# Binding a lysine-rich helical face: an antibody Fv against a cyanobacterial transposase domain

The surface covered here is mostly helical. Lysines and glutamates stud it, with greasy isoleucines exposed between them, and a short leucine- and proline-containing loop lies at one edge. It belongs to a transposase helix-turn-helix domain-containing protein from Cyanophyceae. The binder is an antibody Fv, a paired VH and VL. The structures and the binding effects described below are all computed estimates, and only experiments could confirm them.

Target sequence: MNPTLEYIYNHPKETKRIIGITYEQLIKLIAKAQIIESEKKKAIAKTEKRLIKAGGVRKKNLTKEEEIILTLFYLHQIPTFQTLGINFGISESSANNIFHYWIDILRELLPASLLEQVKKKKKMNWNG

Starting Fv: VH: QVQLVQSGAEVKKPGASVKVSCKASGYTFTNWWIVWVRQAPGQGLEWMGDLVLQNNYPFYSENFKGRVTMTRDTSTSTVYMELSSLRSEDTAVYYCARPVGRRFPYPHWGQGTLVTVSS VL: DIQMTQSPSSLSASVGDRVTITCQASQDIRNQLSWYQQKPGKAPKLLIYYASKLADGVPSRFSGSGSGQDYTLTISSLQPEDFATYYCLQNLDAYDTFGQGTKLEIK

This is the structural model for those sequences.
Amino acid sequence: MNPTLEYIYNHPKETKRIIGITYEQLIKLIAKAQIIESEKKKAIAKTEKRLIKAGGVRKKNLTKEEEIILTLFYLHQIPTFQTLGINFGISESSANNIFHYWIDILRELLPASLLEQVKKKKKMNWNG
Amino acid sequence: QVQLVQSGAEVKKPGASVKVSCKASGYTFTNWWIVWVRQAPGQGLEWMGDLVLQNNYPFYSENFKGRVTMTRDTSTSTVYMELSSLRSEDTAVYYCARPVGRRFPYPHWGQGTLVTVSS
Amino acid sequence: DIQMTQSPSSLSASVGDRVTITCQASQDIRNQLSWYQQKPGKAPKLLIYYASKLADGVPSRFSGSGSGQDYTLTISSLQPEDFATYYCLQNLDAYDTFGQGTKLEIK
């Protein structure tokens, strides 16, 4: 069981410290993000031609809500993707893919202050 | 096509409660989020709150503190708004609405339910 | 709690006039503002969302502008069917707020 997810569910008042938004904001954000995702999937299906075919259904390790929380956790805490994967019980590559998938959906929903924090932390940690 | 069909008009006495239903139809049981808005005669629109259906989590306007309850019945795709301790100033048309699309404006509205509170 | 101040509260204008209606938010709402038209006895109708995006089926004489705290609905050439009350709505976070409305009367 993922400790970060368990902590948020059991301590909703601490949500802002963990992922950068309040529990009430998270509930509404998840609802909005899932609606946006559903609309994107409808658009993709409409433009998919001749396809070729579909692969089988892959089993997911995380729910959509958990993937959104993973994305917010990254934006607020800025771990490496390896550390993010360990914390959420998935591979580094899966963590990377989940983040990039959901950030495209979440970009218009997130508070500007959270996005500014990511830019500042990346700028401060850039030593290359 | 999304349709929101509300229950019929009600007449209530002060101190009673009213429960208005809003049945959603069309293809969209994956994500539900229903808003309640009221409008007293000659007055503006007033946001009462909404219900995030996945978590059964309500958001209530402070103006209705302790008097409003929003619930769902997923098997019938119906949302309920119950307003208790009714006063004459609660006389209004009550609308349900469904935010959807980019940035979640309210393109879909129920037909409205008139609730009249009189002695 | 985000307050929305809409002005004017009422307005009279002639067919063909250019009309503007404003909403001011108590804080930056990042263009999370929509405009609605309501005729007597009817549910509100969406006109504009995200401050400036025209909803499907809405005539192009309607337009929205603004950013931050200040937003404007414009009707470029008023038609007889535009007699209605107009509302803005902010939906930035979890708690939404309507402006108090602007009643538009056509002479």
């Amino acid at each position: 069981m993922n400790p970060t997810l368990e902590y948020i569910y059991n301590h909703p008042k601490e949500t802002k410290r963990i992922i950068g938004i309040t529990y009430e904001q998270l509930i509404k954000l998840i609802a909005k993000a899932q609606i946006i995702e559903s609309e994107k999937k409808k658009a993709i299906a409409k433009t998919e031609k001749r396809l070729i075919k579909a692969g089988g259904v892959r089993k997911k390790n995380l729910t959509k809500e958990e993937e959104i929380i993973l994305t917010l956790f990254y934006l607020h805490q800025i771990p490496t993707f390896q550390t993010l994967g360990i914390n959420f019980g998935i591979s580094e590559s899966s963590a990377n893919n989940i983040f990039h998938y959901w950030i495209d959906i979440l970009r218009e929903l997130l508070p500007a202050s959270l996005l500014e924090q990511v830019k500042k932390k990346k700028k401060m940690n850039w030593n290359g | 096509q999304v349709q929101l069909v509300q229950s019929g008009a009600e007449v209530k006495k002060p101190g009673a409660s009213v429960k208005v239903s809003c049945k959603a139809s069309g293809y969209t049981f994956t994500n539900w989020w229903i808003v309640w808005v009221r409008q007293a005669p000659g007055q503006g629109l007033e946001w009462m709150g909404d219900l995030v259906l996945q978590n059964n989590y309500p958001f209530y306007s402070e103006n209705f503190k302790g008097r409003v309850t929003m619930t769902r019945d997923t098997s019938t795709s119906t949302v309920y708004m119950e307003l208790s301790s009714l006063r004459s100033e609660d006389t209004a048309v009550y609308y349900c609405a469904r935010p959807v699309g980019r940035r979640f404006p309210y393109p879909h509205w129920g037909q409205g339910t008139l609730v009249t509170v009189s002695s | 709690d985000i307050q929305m101040t809409q002005s004017p509260s009422s307005l009279s204008a002639s067919v063909g006039d250019r009309v503007t209606i404003t909403c001011q938010a108590s804080q930056d709402i990042r263009n999370q503002l929509s405009w609605y038209q309501q005729k007597p006895g009817k549910a509100p109708k969406l006109l504009i969302y995200y401050a400036s995006k025209l909803a499907d089926g809405v005539p192009s004489r309607f337009s929205g502008s603004g950013s931050g705290q200040d937003y404007t609905l414009t009707i470029s050439s008023l038609q007889p069917e535009d007699f209605a009350t107009y509302y803005c709505l902010q939906n930035l976070d979890a708690y939404d707020t309507f402006g108090q409305g602007t009643k538009l009367e056509i002479k």

Residues are numbered sequentially along each chain, not by an antibody scheme. In the starting model, VH did most of the work. Phe59 and Tyr57 in CDR-H2 lay along target residues Tyr23, Glu24, Ile27 and Lys28, while Asp50 formed a salt bridge with Lys28. In CDR-H3, Phe104 sat against target Lys32, Ile35 and Ile36, and Arg103 paired with target Glu108. VL added smaller contacts, including Tyr95 with target Glu24. Each variant below was built on the working design, the best found up to that point.

## VH Phe104→Asp, VL Tyr50→Phe, VL Ala94→Arg

This variant changed CDR-H3, CDR-L2 and CDR-L3 together. The predicted effect was strongly negative, so the working design stayed as it was. Phe104 had covered target Lys32, Ile35 and Ile36, Ala94 had touched Lys28 and hydrogen-bonded to it through its backbone, and Tyr50 had only grazed Glu108. The model could not place the variant reliably, so its new contacts are unknown. One likely problem was a charged aspartate facing two isoleucines, though the three substitutions cannot be separated.

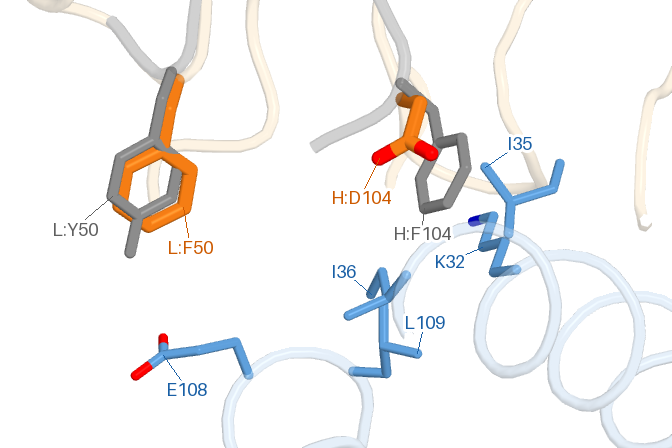
VH Phe104→Asp and VL Tyr50→Phe laid onto the earlier pose, with the old side chains gray, the new ones orange, and target residues Lys32, Ile35, Ile36, Glu108 and Leu109 blue. Throughout, dashed lines are the polar contacts of just the one model drawn; the text goes by what most predictions agree on, which may be fewer bonds.

## VH Arg102→Thr

With this CDR-H3 substitution, the predicted effect was negative, and the working design was kept. Arg102 had made no lasting contact with the target. Thr102 gained a backbone hydrogen bond to target Thr22, but the whole binder settled differently, and both VH Phe59 and VL Tyr95 lost their contact with target Glu24. The cost probably came from that rearrangement rather than from any contact Arg102 had supplied.

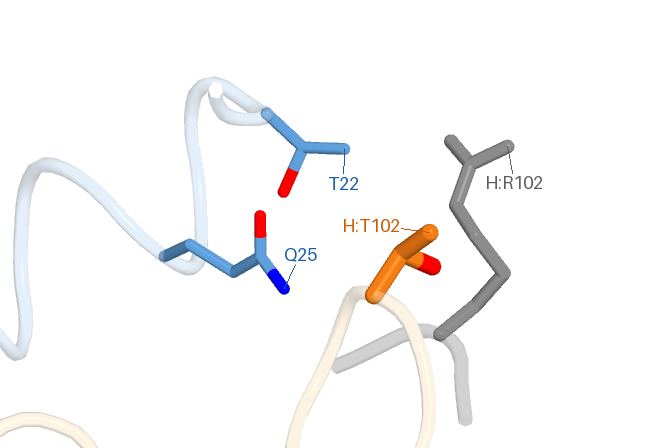
VH Arg102→Thr, with the old binder laid onto the new pose, near target residues Thr22 and Gln25.

## VH Val52→Ile, VH Gln54→Arg, VH Arg103→Asn

Two of these substitutions fell in CDR-H2 and one in CDR-H3. Together their predicted effect was positive, and the variant became the working design. Val52 had touched target Ile27 and Lys28; Ile52 lay against Lys28 and Ala31. Gln54 gave up a hydrogen bond to target Gln34, and Arg103 gave up its salt bridge with Glu108, with neither replacement making a lasting contact. Elsewhere, VH Trp32 reached target Ile35, and the backbone of VL Asn91 hydrogen-bonded to Lys32. The longer, greasier isoleucine may have helped, but no single substitution can claim the gain.

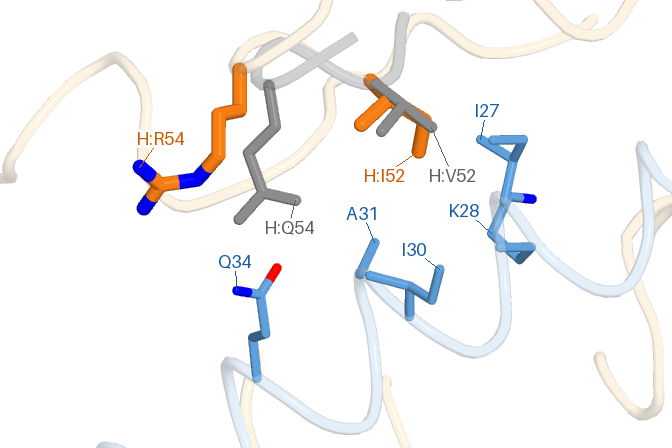
VH Val52→Ile and Gln54→Arg near target residues Ile27, Lys28, Ile30, Ala31 and Gln34.

## VH Arg102→Tyr

Position 102 was changed again, now in the new working design, and the predicted effect was negative. The substitution was not carried forward. In this design Arg102 rested on target Ile36 and formed a salt bridge with Glu108. Tyr102 kept the isoleucine contact and added Lys40, but could not replace the charge pairing. VL Asp93 also gained a hydrogen bond to target Gln25. These mixed changes do not clearly explain the result.

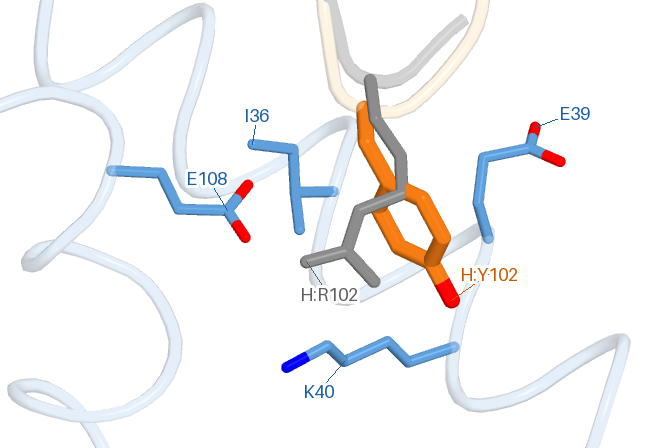
VH Arg102→Tyr near target residues Ile36, Glu39, Lys40 and Glu108.

## VH Ile52→Phe

Putting an aromatic ring at this CDR-H2 position had a strongly negative predicted effect, and Ile52 was retained. Ile52 had touched both Lys28 and Ala31 of the target, whereas Phe52 kept only Ala31. The neighboring VH Trp33 lost its own contact with Ala31. A new hydrogen bond from the VL Gln32 side chain to the backbone of target Glu108 did not make up for this. The larger side chain was probably too bulky for a spot that isoleucine filled well.

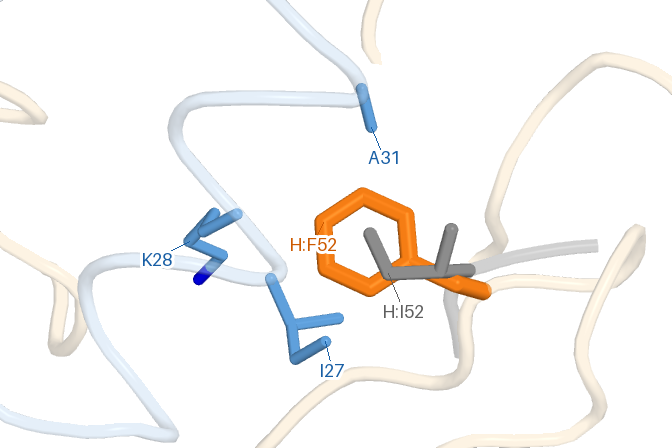
VH Ile52→Phe near target residues Ile27, Lys28 and Ala31.

## VH Arg102→Asn

For this third substitution at position 102, the predicted effect was close to neutral, and the working design was left unchanged. Asn102 made no lasting contact, so both the touch on target Ile36 and the salt bridge with Glu108 were gone. Since losing them cost little here, the missing salt bridge alone is unlikely to account for the tyrosine result. An exposed salt bridge may contribute little because both charges must give up water to form it.

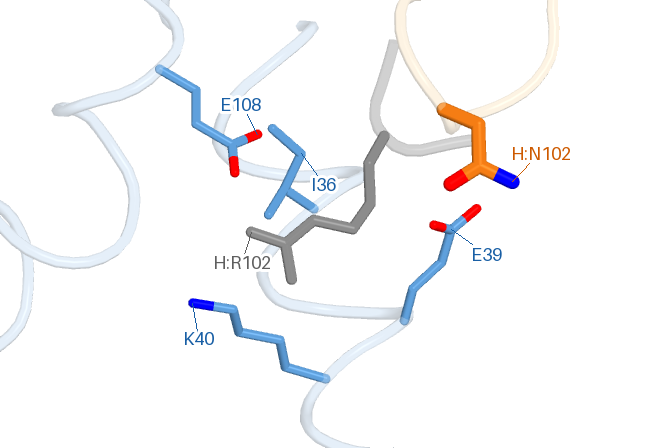
VH Arg102→Asn near target residues Ile36, Glu39, Lys40 and Glu108.

## VH Asn31→Lys

This single substitution in CDR-H1 had a positive predicted effect and entered the working design. Asn31 had only brushed target Ile35. Lys31 lay against that isoleucine, hydrogen-bonded to Ser38 and formed a salt bridge with Glu39. It also came near Lys42, a like charge that would be expected to repel it. The favorable pairing with Glu39 probably outweighed that repulsion.

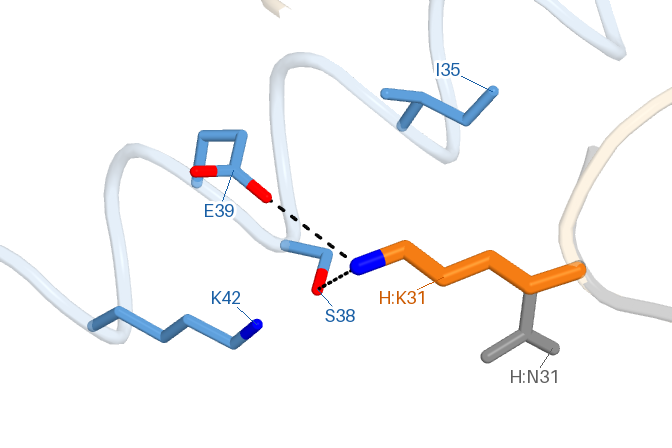
VH Asn31→Lys near target residues Ile35, Ser38, Glu39 and Lys42.

## VH Tyr57→Gly

Removing this CDR-H2 side chain had a negative predicted effect, and Tyr57 was kept. Its ring had covered target Tyr23 and Ile27, and glycine had nothing to put there. The loss spread: VH Phe59 no longer touched Ile27 or Lys28, and VL Tyr95 lost its hydrogen bond to Glu24. VL Asp96 did gain a salt bridge with Lys28. The likeliest reason for the result is the loss of a large aromatic surface.

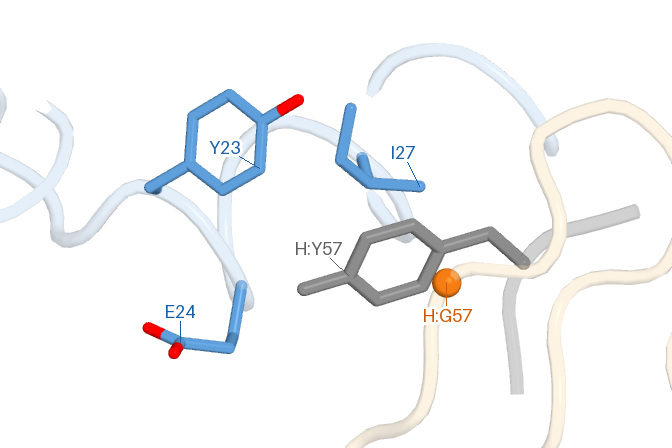
VH Tyr57→Gly near target residues Tyr23, Glu24 and Ile27.

## VH Asp50→Gly

Here too the predicted effect was negative, and the working design kept Asp50. This CDR-H2 aspartate had held target Lys28 in a salt bridge, which glycine could not form. The binder also shifted. VH Ile52 moved onto Tyr23 and Glu24, VH Trp32 traded Ile35 for Ala31, and VH Lys31 lost its salt bridge with Glu39. Removing the one negative charge paired with Lys28 probably weakened the hold on this orientation.

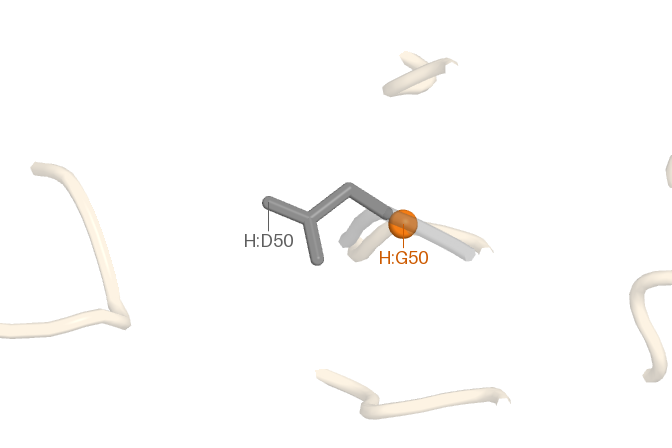
VH Asp50→Gly, with the old binder laid onto the new pose, where no target residue lies close enough to be drawn.

## VH Phe59→Pro

At the far end of CDR-H2, proline in place of phenylalanine gave a negative predicted effect and was not adopted. Phe59 had spanned target Glu24, Ile27 and Lys28, while Pro59 only grazed Ile27. Nearby VH contacts went as well: Ile52 with Ala31, Arg54 with Gln34, and Tyr57 with Ile27. VL Ala94 gained contact with Glu24 and Gln25. The small proline ring probably left much of the phenylalanine's greasy contact unfilled.

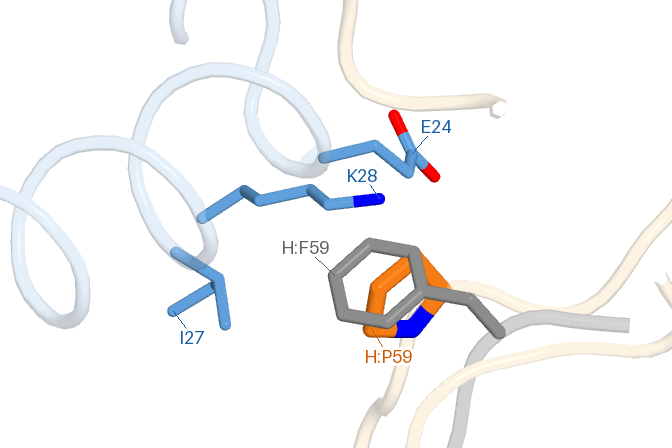
VH Phe59→Pro near target residues Glu24, Ile27 and Lys28.

## VH Phe104→Thr, VL Asn91→Val, VL Tyr95→Phe

Taken together, these CDR-H3 and CDR-L3 substitutions had a negative predicted effect, and none was carried forward. Thr104 kept contact with target Lys32 but lost Ile35 and Ile36. Val91 preserved the backbone hydrogen bond to Lys32, and Phe95 still lay against Glu24 but lacked tyrosine's hydrogen bond. VH Lys31 also lost its salt bridge with Glu39. Less greasy cover over the isoleucines may have mattered most, but the combination does not prove it.

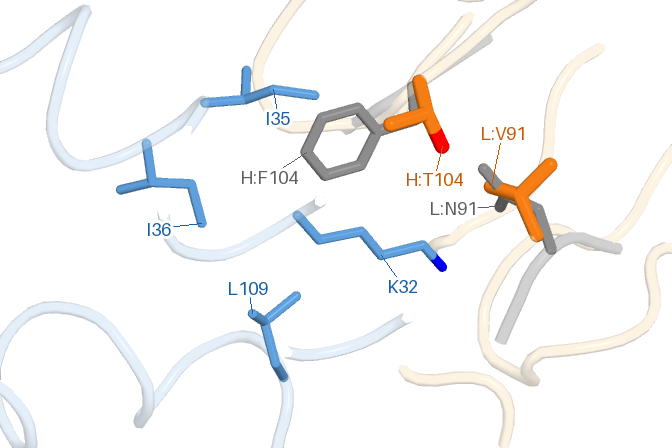
VH Phe104→Thr and VL Asn91→Val near target residues Lys32, Ile35, Ile36 and Leu109.

## VH Ile52→Leu, VH Phe59→Tyr, VL Arg30→Tyr

This variant also had a negative predicted effect, so the working design did not change. Leu52 touched Ile27, Lys28 and Ala31 of the target. Tyr59 gained side-chain hydrogen bonds to the backbone of Glu24 and Lys28 but lost Ile27. In CDR-L1, Tyr30 exchanged Arg30's hydrogen bonds to the backbone of Leu109 and Leu110 for contact with Pro111 and Ala112. VH Trp33 lost Ala31. With gains and losses so mixed, the contacts do not show which substitution was at fault.

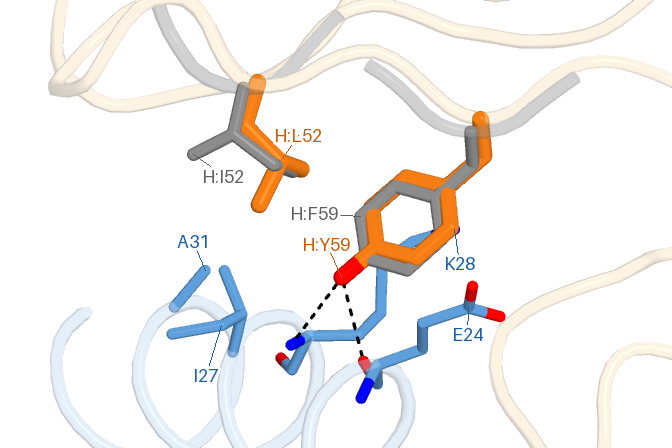
VH Phe59→Tyr and Ile52→Leu near target residues Glu24, Ile27, Lys28 and Ala31.

## VH Phe104→Ser

Changed on its own, position 104 gave a strongly negative predicted effect, and Phe104 stayed. Ser104 made no lasting contact where the phenylalanine had covered Lys32, Ile35 and Ile36, and VH Lys31 lost its salt bridge with Glu39. A small polar side chain probably could not replace a large greasy one beside two isoleucines.

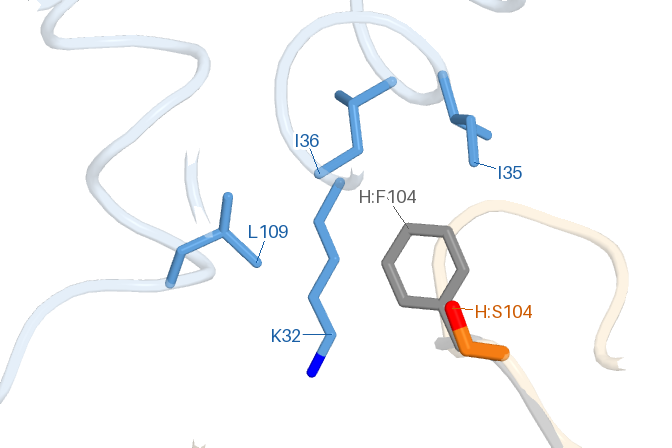
VH Phe104→Ser near target residues Lys32, Ile35, Ile36 and Leu109.

## VL Leu92→Phe

For this CDR-L3 substitution, the predicted effect was positive, and Phe92 joined the working design. Leu92 had hardly met the target, at Lys32. Phe92 lay against Leu110 and Pro111, and the VL Gln32 side chain hydrogen-bonded to the backbone of Glu108. In exchange, VL Asp93 lost its backbone hydrogen bond to Lys32, and VL Ala94 lost its contact with the Lys28 side chain. The larger aromatic ring probably suited the greasy loop better.

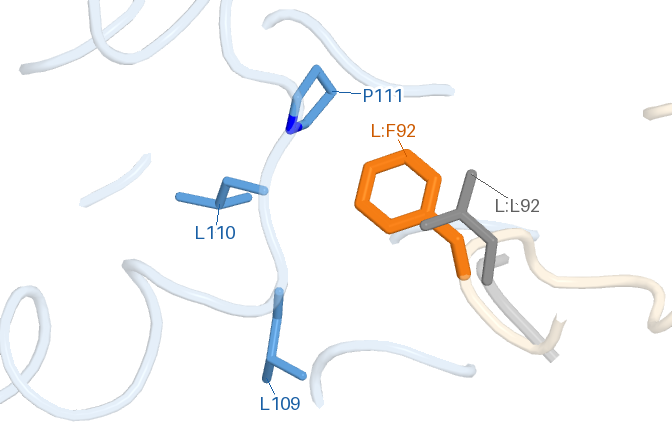
VL Leu92→Phe near target residues Leu109, Leu110 and Pro111.

## The final design

The last working design was the best overall, with a strongly positive predicted effect relative to the start. It carried VH Asn31→Lys, Val52→Ile, Gln54→Arg and Arg103→Asn, plus VL Leu92→Phe.

Final Fv: VH: QVQLVQSGAEVKKPGASVKVSCKASGYTFTKWWIVWVRQAPGQGLEWMGDLILRNNYPFYSENFKGRVTMTRDTSTSTVYMELSSLRSEDTAVYYCARPVGRNFPYPHWGQGTLVTVSS VL: DIQMTQSPSSLSASVGDRVTITCQASQDIRNQLSWYQQKPGKAPKLLIYYASKLADGVPSRFSGSGSGQDYTLTISSLQPEDFATYYCLQNFDAYDTFGQGTKLEIK

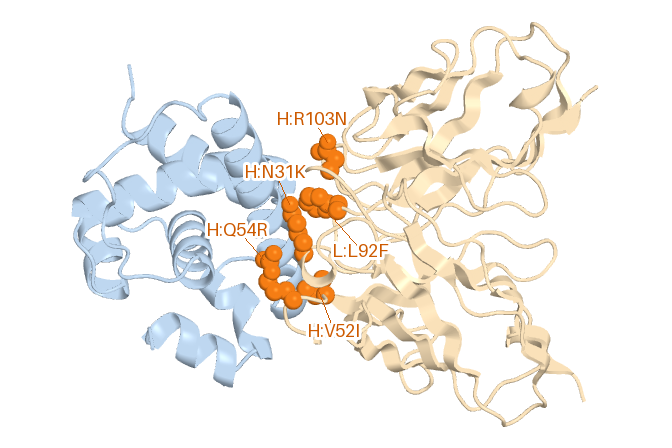
The whole final complex, with the target pale blue, the binder pale orange, and the side chains that differ from the start shown as orange spheres.

## What this target wants from a binder

The predictions favored a large aromatic side chain at VH 104, over target Ile35 and Ile36. Serine alone was strongly unfavorable there, and the variants containing aspartate or threonine also did worse, though each carried other changes. In CDR-H2, the predictions favored keeping Tyr57 and Phe59 against the Tyr23–Lys28 stretch, since glycine and proline, respectively, did worse. Tyrosine at 59 was tried only in a combination, so its own effect remains open.

Charge mattered where it met its opposite. Asp50 suited Lys28, and Lys31 suited Glu39 despite nearby Lys42. Not every salt bridge was essential, however: asparagine at VH 102 was about as good as arginine, although tyrosine there, and threonine in the starting design, did worse. The set containing Arg103→Asn improved even as it gave up a salt bridge.

VH 52 favored a mid-sized greasy side chain. Isoleucine arrived in a successful set, phenylalanine was much worse, and leucine was not tested alone. Arg54 came in with that same set and ended up hydrogen-bonded to Gln34, but its separate value is unknown. On the VL side, the predictions favored an aromatic ring at 92 against Leu110 and Pro111. The changes at VL 30, 91, 94 and 95 were tested only in combinations, so they support no firm rule. The predictions advise most clearly against emptying the aromatic positions in VH, removing Asp50, or crowding position 52.